# Tuning a minibinder against a phage head-tail connector protein

The target is a phage gp6-like head-tail connector protein from Lactobacillales, possibly a single domain of it.

Target sequence: MVPITAEITKEYKELYVKESGLGVESDEVFKNNLTNAYQYVIEHSDDFDITKDRTGKMLVFDRARYVRANASELFYQNFLPDLNSFGFKLAMERDTSAS

Starting 72-residue minibinder: LKNLTLKELKEEFDKLFGGKIGEKAEKRKPPPNRGMTKEEEEEAKSLYSEEEYKQLEEFHEAFQELKKKRKQ

Co-folded model of the target and the binder:
């Protein structure tokens, strides 16, 4: 697991927080939320490098966004197939390169 | 499901849910910035049927067991 960078934090904010009258939280708060979301996605799918896998990065962003909205159980219920699918992809990639 | 290889498990999952991920993604509403109404939460929780959710959890559990075995 790689640390959440300022660049990743900025990208998340630009996609989901950049609206007039929003985003009074500090960048450290957003970075911590993204770090927690990254751990969650790894636990439910598999390990990956967020700087190299766009599918995983977007899942982390969606997790962080749902948690920020106090909807974390809804994320689990609605993204469980996405988490399964991503986990299968990562594990299959590992098997192919390990041959 | 527990006796399947990773490839077999993925193939069975894709058979049942491969097309549904895109369909459900279109139906998902972005959450409001500071929370959801009770109506929004209830509507969003009905995205998958109870039968579908049970199957999804079975696939998830089987995958987690495969990951655990591979660590050994």
């Amino acid at each position: 697991m790689v640390p959440i960078t300022a660049e990743i934090t900025k990208e998340y904010k630009e996609l989901y927080v950049k609206e007039s009258g929003l985003g009074v939280e500090s960048d450290e708060v957003f970075k911590n939320n993204l770090t927690n979301a990254y751990q969650y996605v790894i636990e439910h799918s598999d390990d990956f490098d967020i700087t190299k896998d766009r599918t995983g990065k977007m899942l982390v962003f969606d997790r962080a966004r749902y948690v920020r909205a106090n909807a974390s159980e809804l994320f689990y219920q609605n993204f469980l197939p996405d988490l399964n699918s991503f986990g299968f992809k990562l594990a299959m990639e590992r098997d192919t390169s390990a041959s | 499901l527990k006796n399947l290889t990773l490839k077999e498990l993925k193939e069975e999952f894709d058979k049942l849910f491969g097309g549904k991920i895109g369909e459900k993604a279109e139906k998902r509403k972005p959450p409001p910035n500071r929370g959801m109404t009770k109506e929004e939460e209830e509507e969003a929780k009905s995205l998958y049927s109870e039968e579908e959710y049970k199957q999804l959890e079975e696939f998830h559990e089987a995958f987690q067991e495969l990951k655990k075995k591979r660590k050994q």

The binder lies across a mostly helical surface. Its first helix covers target Phe88 and Met92, a long loop passes target Tyr66 and Phe79, and its fourth helix runs from target Gln77 past Asn84 to Asp95. All structures and binding effects here are computed, not observed.

Each design applies a few swaps to the parent, the best design so far. Residues belong to the binder unless assigned to the target.

## 1. K7E/L9F/R28Y

In the first helix, Lys7 touches target Met92 and Leu9 touches target Phe88. Loop residue Arg28 contacts target Asn78 and Phe79 and forms a salt bridge with target Asp82.

Predicted affinity worsens. Phe9 keeps its partner, but Glu7 only grazes its own, and Tyr28 trades the arginine's contacts for a backbone hydrogen bond to target Tyr66. The losses may add up, though no swap is isolated.

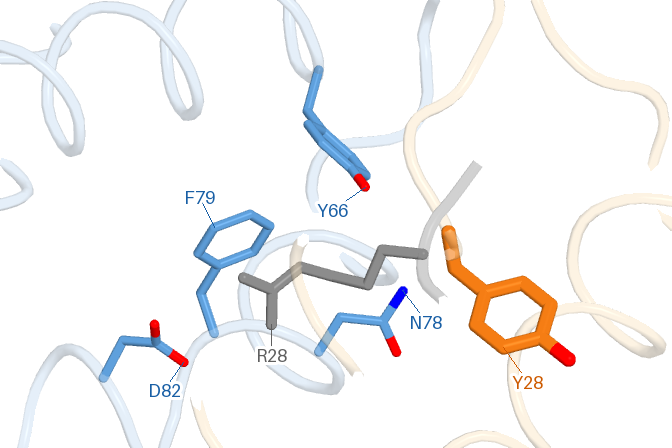
R28Y near target Tyr66, Asn78, Phe79 and Asp82, with the old side chain gray, the new one orange and target residues blue. Throughout, dashed lines are the polar contacts of just the one model drawn; the text counts only contacts that most of the models share.

## 2. R28K/N33D

Arg28 pairs with target Asp82, while loop residue Asn33 brushes target Tyr16, Leu22 and Arg68.

The swaps are neutral for predicted affinity. Lys28 preserves the charge and salt bridge, and Asp33 remains peripheral, so probably little changes chemically.

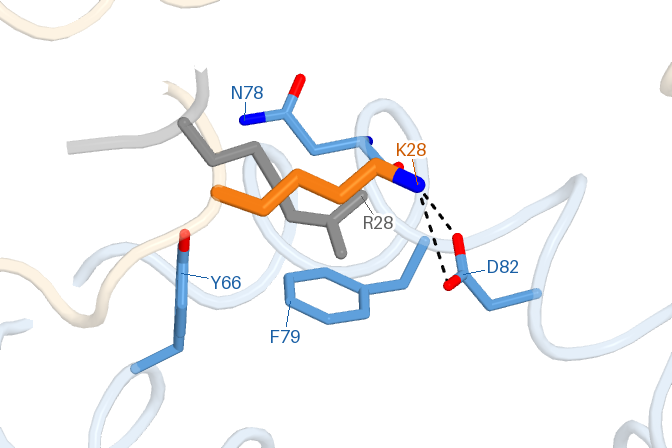
R28K beside target Asn78, Phe79 and Asp82.

## 3. L6Y/F59L

Leu6 rests against target Phe88, Ala91 and Met92. Phe59, in the fourth helix, skims target Asn84.

According to the model, binding is unaffected. Tyr6 shifts toward target Ala91 and Asp95, apparently an even exchange, and Leu59 stays marginal.

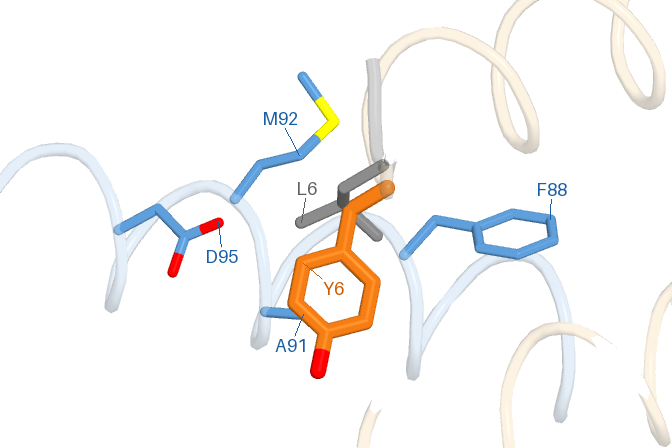
L6Y with target Phe88, Ala91, Met92 and Asp95.

## 4. K10F/R28Y

Lys10 lies against target Phe88, and Arg28 holds its salt bridge.

The computed binding call is unchanged from the parent. Phe10 adds target Met92, while Tyr28 makes only faint contact. Either the extra packing compensates or the salt bridge is dispensable.

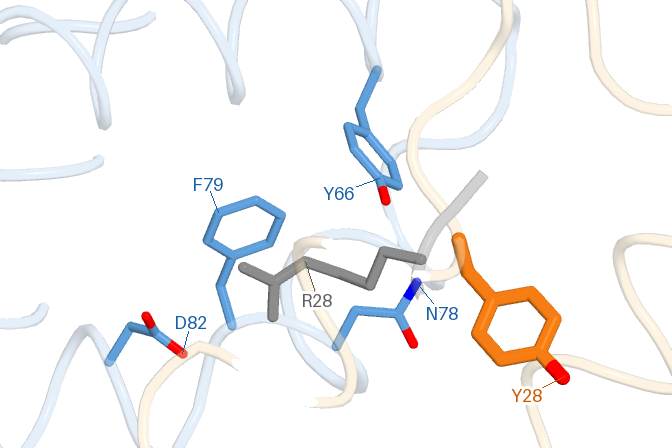
R28Y near target Tyr66, Asn78, Phe79 and Asp82.

## 5. K45M/K67S

Lys45, in the third helix, grazes target Leu74 and Gln77. Lys67, in the fourth, hydrogen-bonds to the backbone of target Glu43 and Ser45.

For this binder, the pair is predicted to be binding-neutral. Met45 settles against target Gln77, perhaps offsetting Ser67, which is too short for lasting contact.

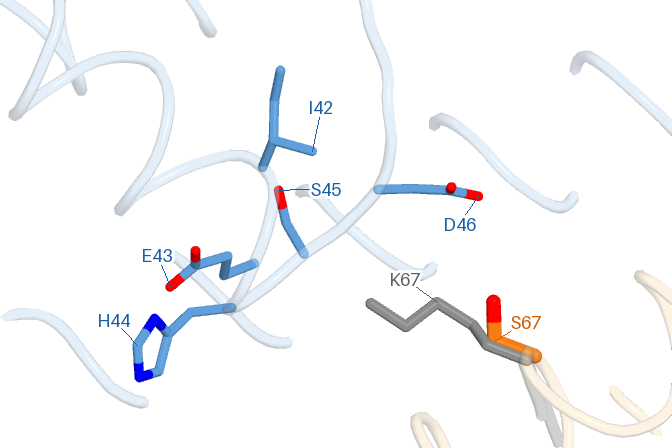
K67S opposite target Glu43, Ser45 and Asp46.

## 6. L9I/P31M/K45Y

Leu9 touches target Phe88, loop residue Pro31 meets target Arg65, Tyr66 and Ala69, and Lys45 is peripheral.

The prediction flags little change in affinity. Ile9 keeps its contact, Met31 retains only target Arg65, and Tyr45 reaches target Leu74. Neighboring loop residues find new contacts, which may balance the losses.

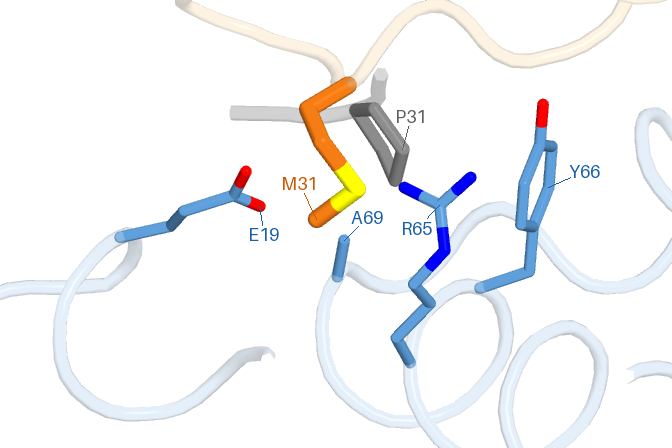
P31M near target Arg65, Tyr66 and Ala69.

## 7. R28L/Y53F/F63Y

Arg28 pairs with target Asp82. In the fourth helix, Tyr53 touches target Gln77, and Phe63 sits against target Ser45, Gly87, Phe88 and Ala91.

Predicted affinity is maintained. Phe53 spreads over target Tyr76, Gln77 and Leu80, and Glu57 gains a hydrogen bond to target Tyr76. Tyr63 bonds to the backbone of target Ser45 and Gly87. Leu28 cannot form the salt bridge, possibly canceling these gains.

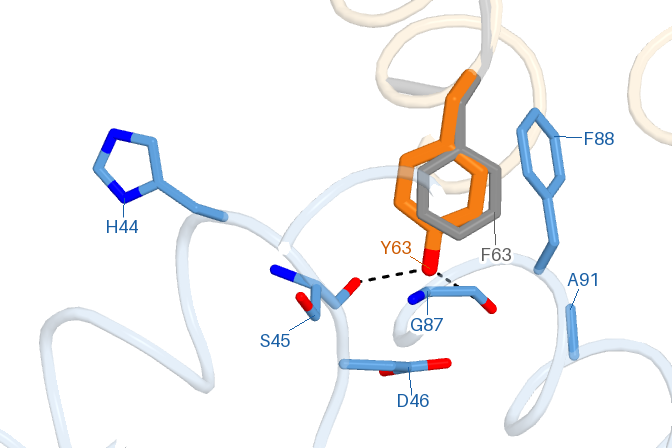
F63Y among target Ser45, Gly87, Phe88 and Ala91.

## 8. F13H/Y53F

Phe13, in the first helix, covers target Pro81, Asn84, Ser85 and Phe88. Tyr53 touches target Gln77.

The swaps enhance predicted affinity, and this design becomes the parent. His13 keeps most of the ring packing and hydrogen-bonds to target Asn84, which phenylalanine cannot do. Phe53 again reaches target Tyr76 and Leu80, with the Glu57 bond alongside. Losing the hydroxyl may let this ring settle into nonpolar surroundings, but either swap could drive the gain.

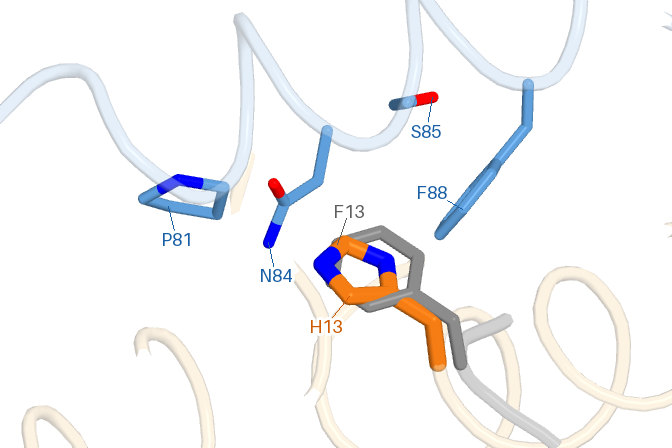
F13H with target Pro81, Asn84, Ser85 and Phe88.

## 9. G35L/E41M/L56V

Loop residue Gly35 and third-helix Glu41 graze target Ala69 and Leu74, respectively. Leu56, in the fourth helix, rests on target Leu80 and Pro81, its backbone bonded to target Asn84.

The model leaves binding about where it was. Leu35 meets target Asn70 and Met41 meets target Ala71, to no evident benefit. Val56 keeps the leucine's contacts, suggesting that a smaller branched hydrophobe suffices.

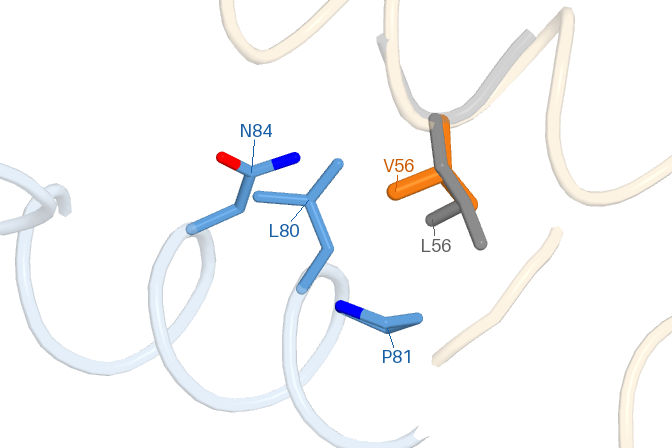
L56V against target Leu80, Pro81 and Asn84.

## 10. L6W/K10Y/Y48Q

Leu6 and Lys10 share target Phe88 and Met92. Loop residue Tyr48 lies on target Asn78 and Pro81.

The computed call is weaker binding than the parent's. Trp6 leaves target Phe88 and bonds to target Asp95, while Tyr10 keeps its partners. Gln48 bonds to the backbone of target Gln77 but gives up the ring's packing, and the Glu57 bond disappears. The new polar contacts may not repay these losses.

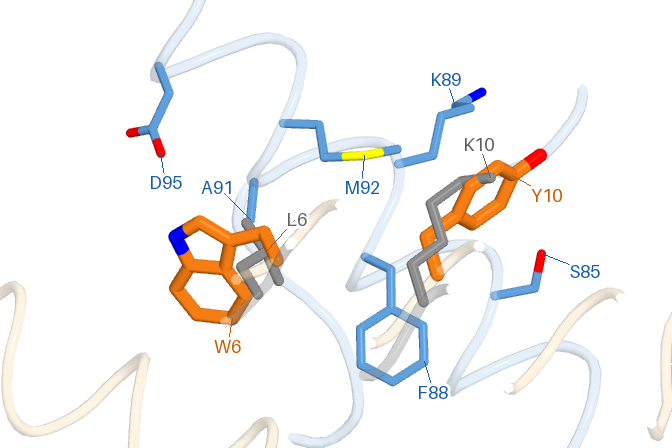
L6W and K10Y near target Phe88, Ala91, Met92 and Asp95.

## 11. L9I/I21P/F53Y

Leu9 touches target Phe88, second-helix Ile21 meets target Pro81 and Asp82, and Phe53 spans target Tyr76, Gln77 and Leu80.

These swaps are expected to hinder binding. Ile9 holds its place, but Pro21 nearly loses contact and may disturb its helix. Tyr53 retreats to target Gln77, and the Glu57 bond goes. Both losses are plausible causes.

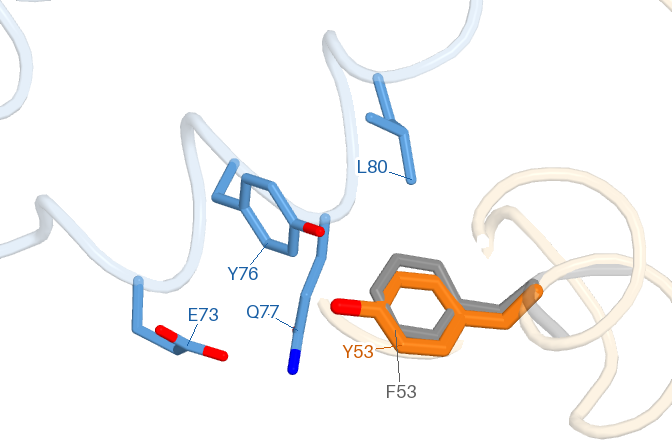
F53Y beside target Tyr76, Gln77 and Leu80.

## 12. F53Y/K67V

Phe53 covers target Tyr76, Gln77 and Leu80, while Lys67 bonds to the target backbone at Glu43 and Ser45.

The prediction flags an affinity loss. Tyr53 hydrogen-bonds to target Gln77 and Asn78 but abandons its nonpolar partners, and the Glu57 bond again vanishes. Val67 makes no lasting contact. Since Ser67 was tolerated in design 5, position 53 is the likelier cause.

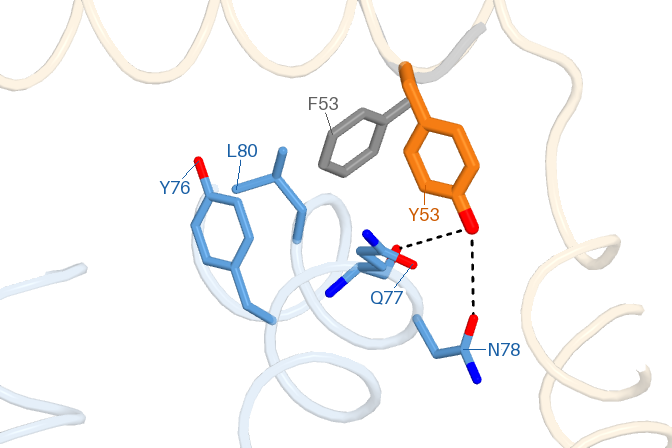
F53Y with target Tyr76, Gln77, Asn78 and Leu80.

## 13. L56Q/K67H

Leu56 sits on target Leu80 and Pro81, and Lys67 supplies its bonds to the target backbone.

Predicted affinity worsens sharply. Gln56 adds a hydrogen bond to target Asn84, while His13 loses its own bond there and its contact with target Pro81. His67 simply rests against target Asp46. A polar amide at this greasy site may displace His13, compounding the loss at position 67.

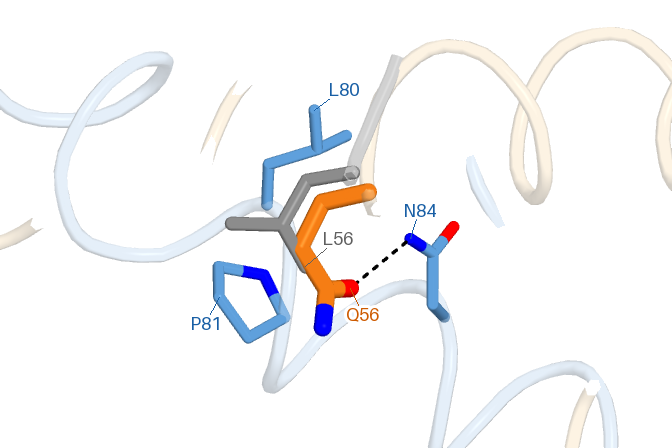
L56Q against target Leu80, Pro81 and Asn84.

## 14. E41R/K67F

Glu41 skims target Leu74, and Lys67 bonds to target Glu43 and Ser45.

The swaps reduce predicted affinity. Arg41 stays marginal, and Phe67 lies against target Asp46 without hydrogen bonding. A nonpolar ring probably suits this acidic edge poorly, and the Glu57 bond is also lost.

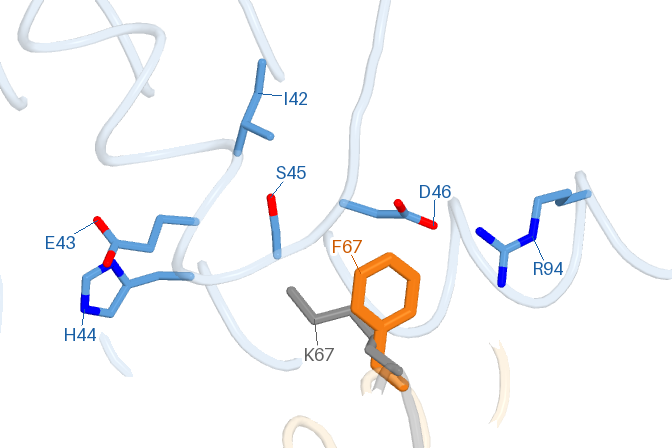
K67F near target Glu43, Ser45 and Asp46.

## 15. I21T/K29R/L56M

Ile21 meets target Pro81 and Asp82, loop residue Lys29 brushes target Tyr66, and Leu56 covers target Leu80 and Pro81.

According to the model, binding decreases. Thr21 and Met56 keep the same partners, and Arg29 remains peripheral. The contacts do not explain the drop.

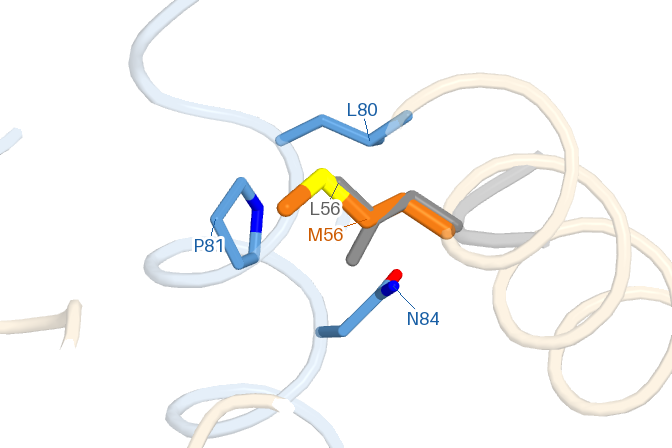
L56M against target Leu80, Pro81 and Asn84.

## 16. L6M/K29R/M36F

Leu6 touches target Phe88, Ala91 and Met92. In the loop, Lys29 brushes target Tyr66 and Met36 touches target Leu74.

The computed call is improved binding, making this the new parent. Met6 keeps all its partners, Arg29 bonds through its backbone to target Tyr66, and Phe36 spans target Tyr66, Ala71 and Leu74. Phe17 also meets target Pro81 and Asp82. The broad ring at position 36 may anchor the loop, although its effect is not isolated.

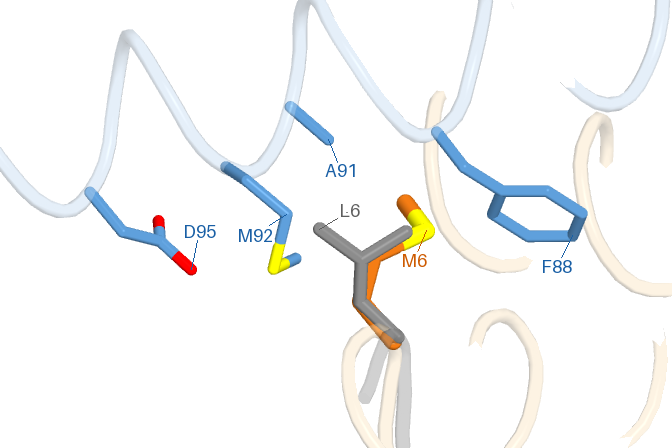
L6M with target Phe88, Ala91 and Met92.

## 17. E57Y/R70K

In the fourth helix, Glu57 bonds to target Tyr76 and touches target Leu80, while Arg70 pairs with target Asp95.

For this binder, the swaps are predicted to hinder binding. Lys70 preserves the salt bridge, but Tyr57 hardly reaches either partner, making it the likelier cause. Lys67 also loses its bond to target Glu43.

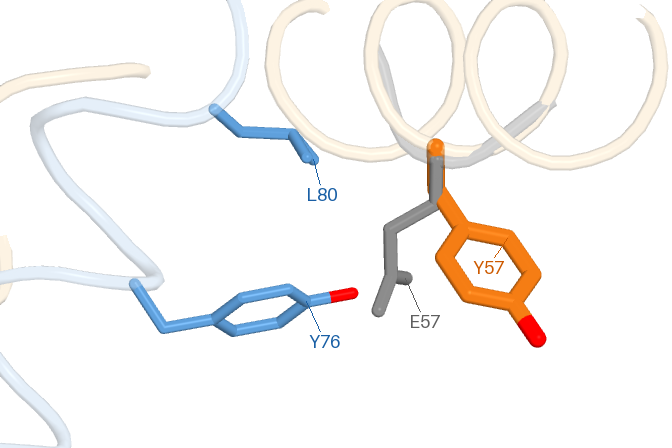
E57Y near target Tyr76 and Leu80.

## 18. R29E/E57R

Arg29 bonds through its backbone to target Tyr66, and Glu57 bonds to target Tyr76.

The prediction flags weaker affinity. Both replacements make only glancing contact. Arginine cannot accept a hydrogen bond from the target's tyrosine as glutamate can, though the charge reversal at position 29 may also contribute.

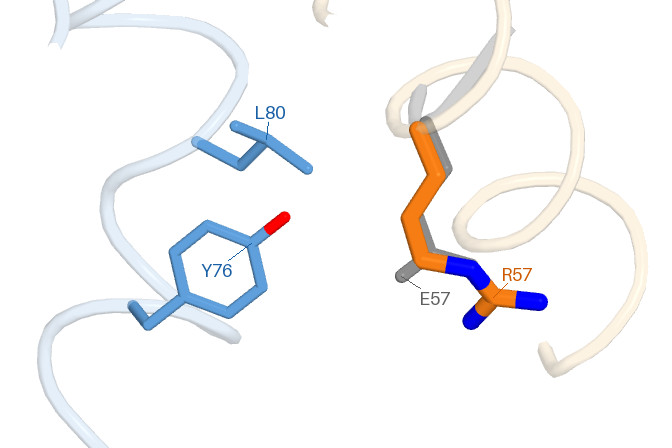
E57R near target Tyr76 and Leu80.

## What this target wants

The best is design 16, which carries L6M/F13H/K29R/M36F/Y53F. Its interface is modelled with confidence, and its predicted binding is far better than the starting design's.

Final sequence: LKNLTMKELKEEHDKLFGGKIGEKAEKRRPPPNRGFTKEEEEEAKSLYSEEEFKQLEEFHEAFQELKKKRKQ

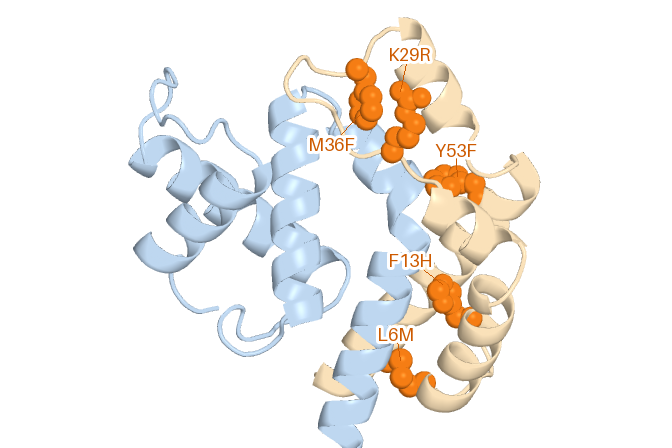
The final complex, with the target pale blue, the binder pale orange and changed side chains as orange spheres.

The predictions favor nonpolar cover for target Phe88, Ala91 and Met92, supplied by Met6 and Leu9, with Phe63 also against Phe88. Around target Leu80, Pro81 and Asn84, they favor a branched hydrophobe at 56, Ile21 and the Tyr48 ring, with His13 and His60 providing hydrogen bonds. Phe53 and Glu57 appear to work together at target Tyr76, and an aromatic ring at 36 suits target Tyr66 and Leu74.

Positive side chains at 28, 67 and 70 match the acidic edges, though 28 and 67 are sometimes replaceable. The predictions argue against glutamine at 56, a return to tyrosine at 53, replacing Glu57, rings at 67, and trading nonpolar packing for extra hydrogen bonds. Because every design combines swaps, each of these preferences remains an inference.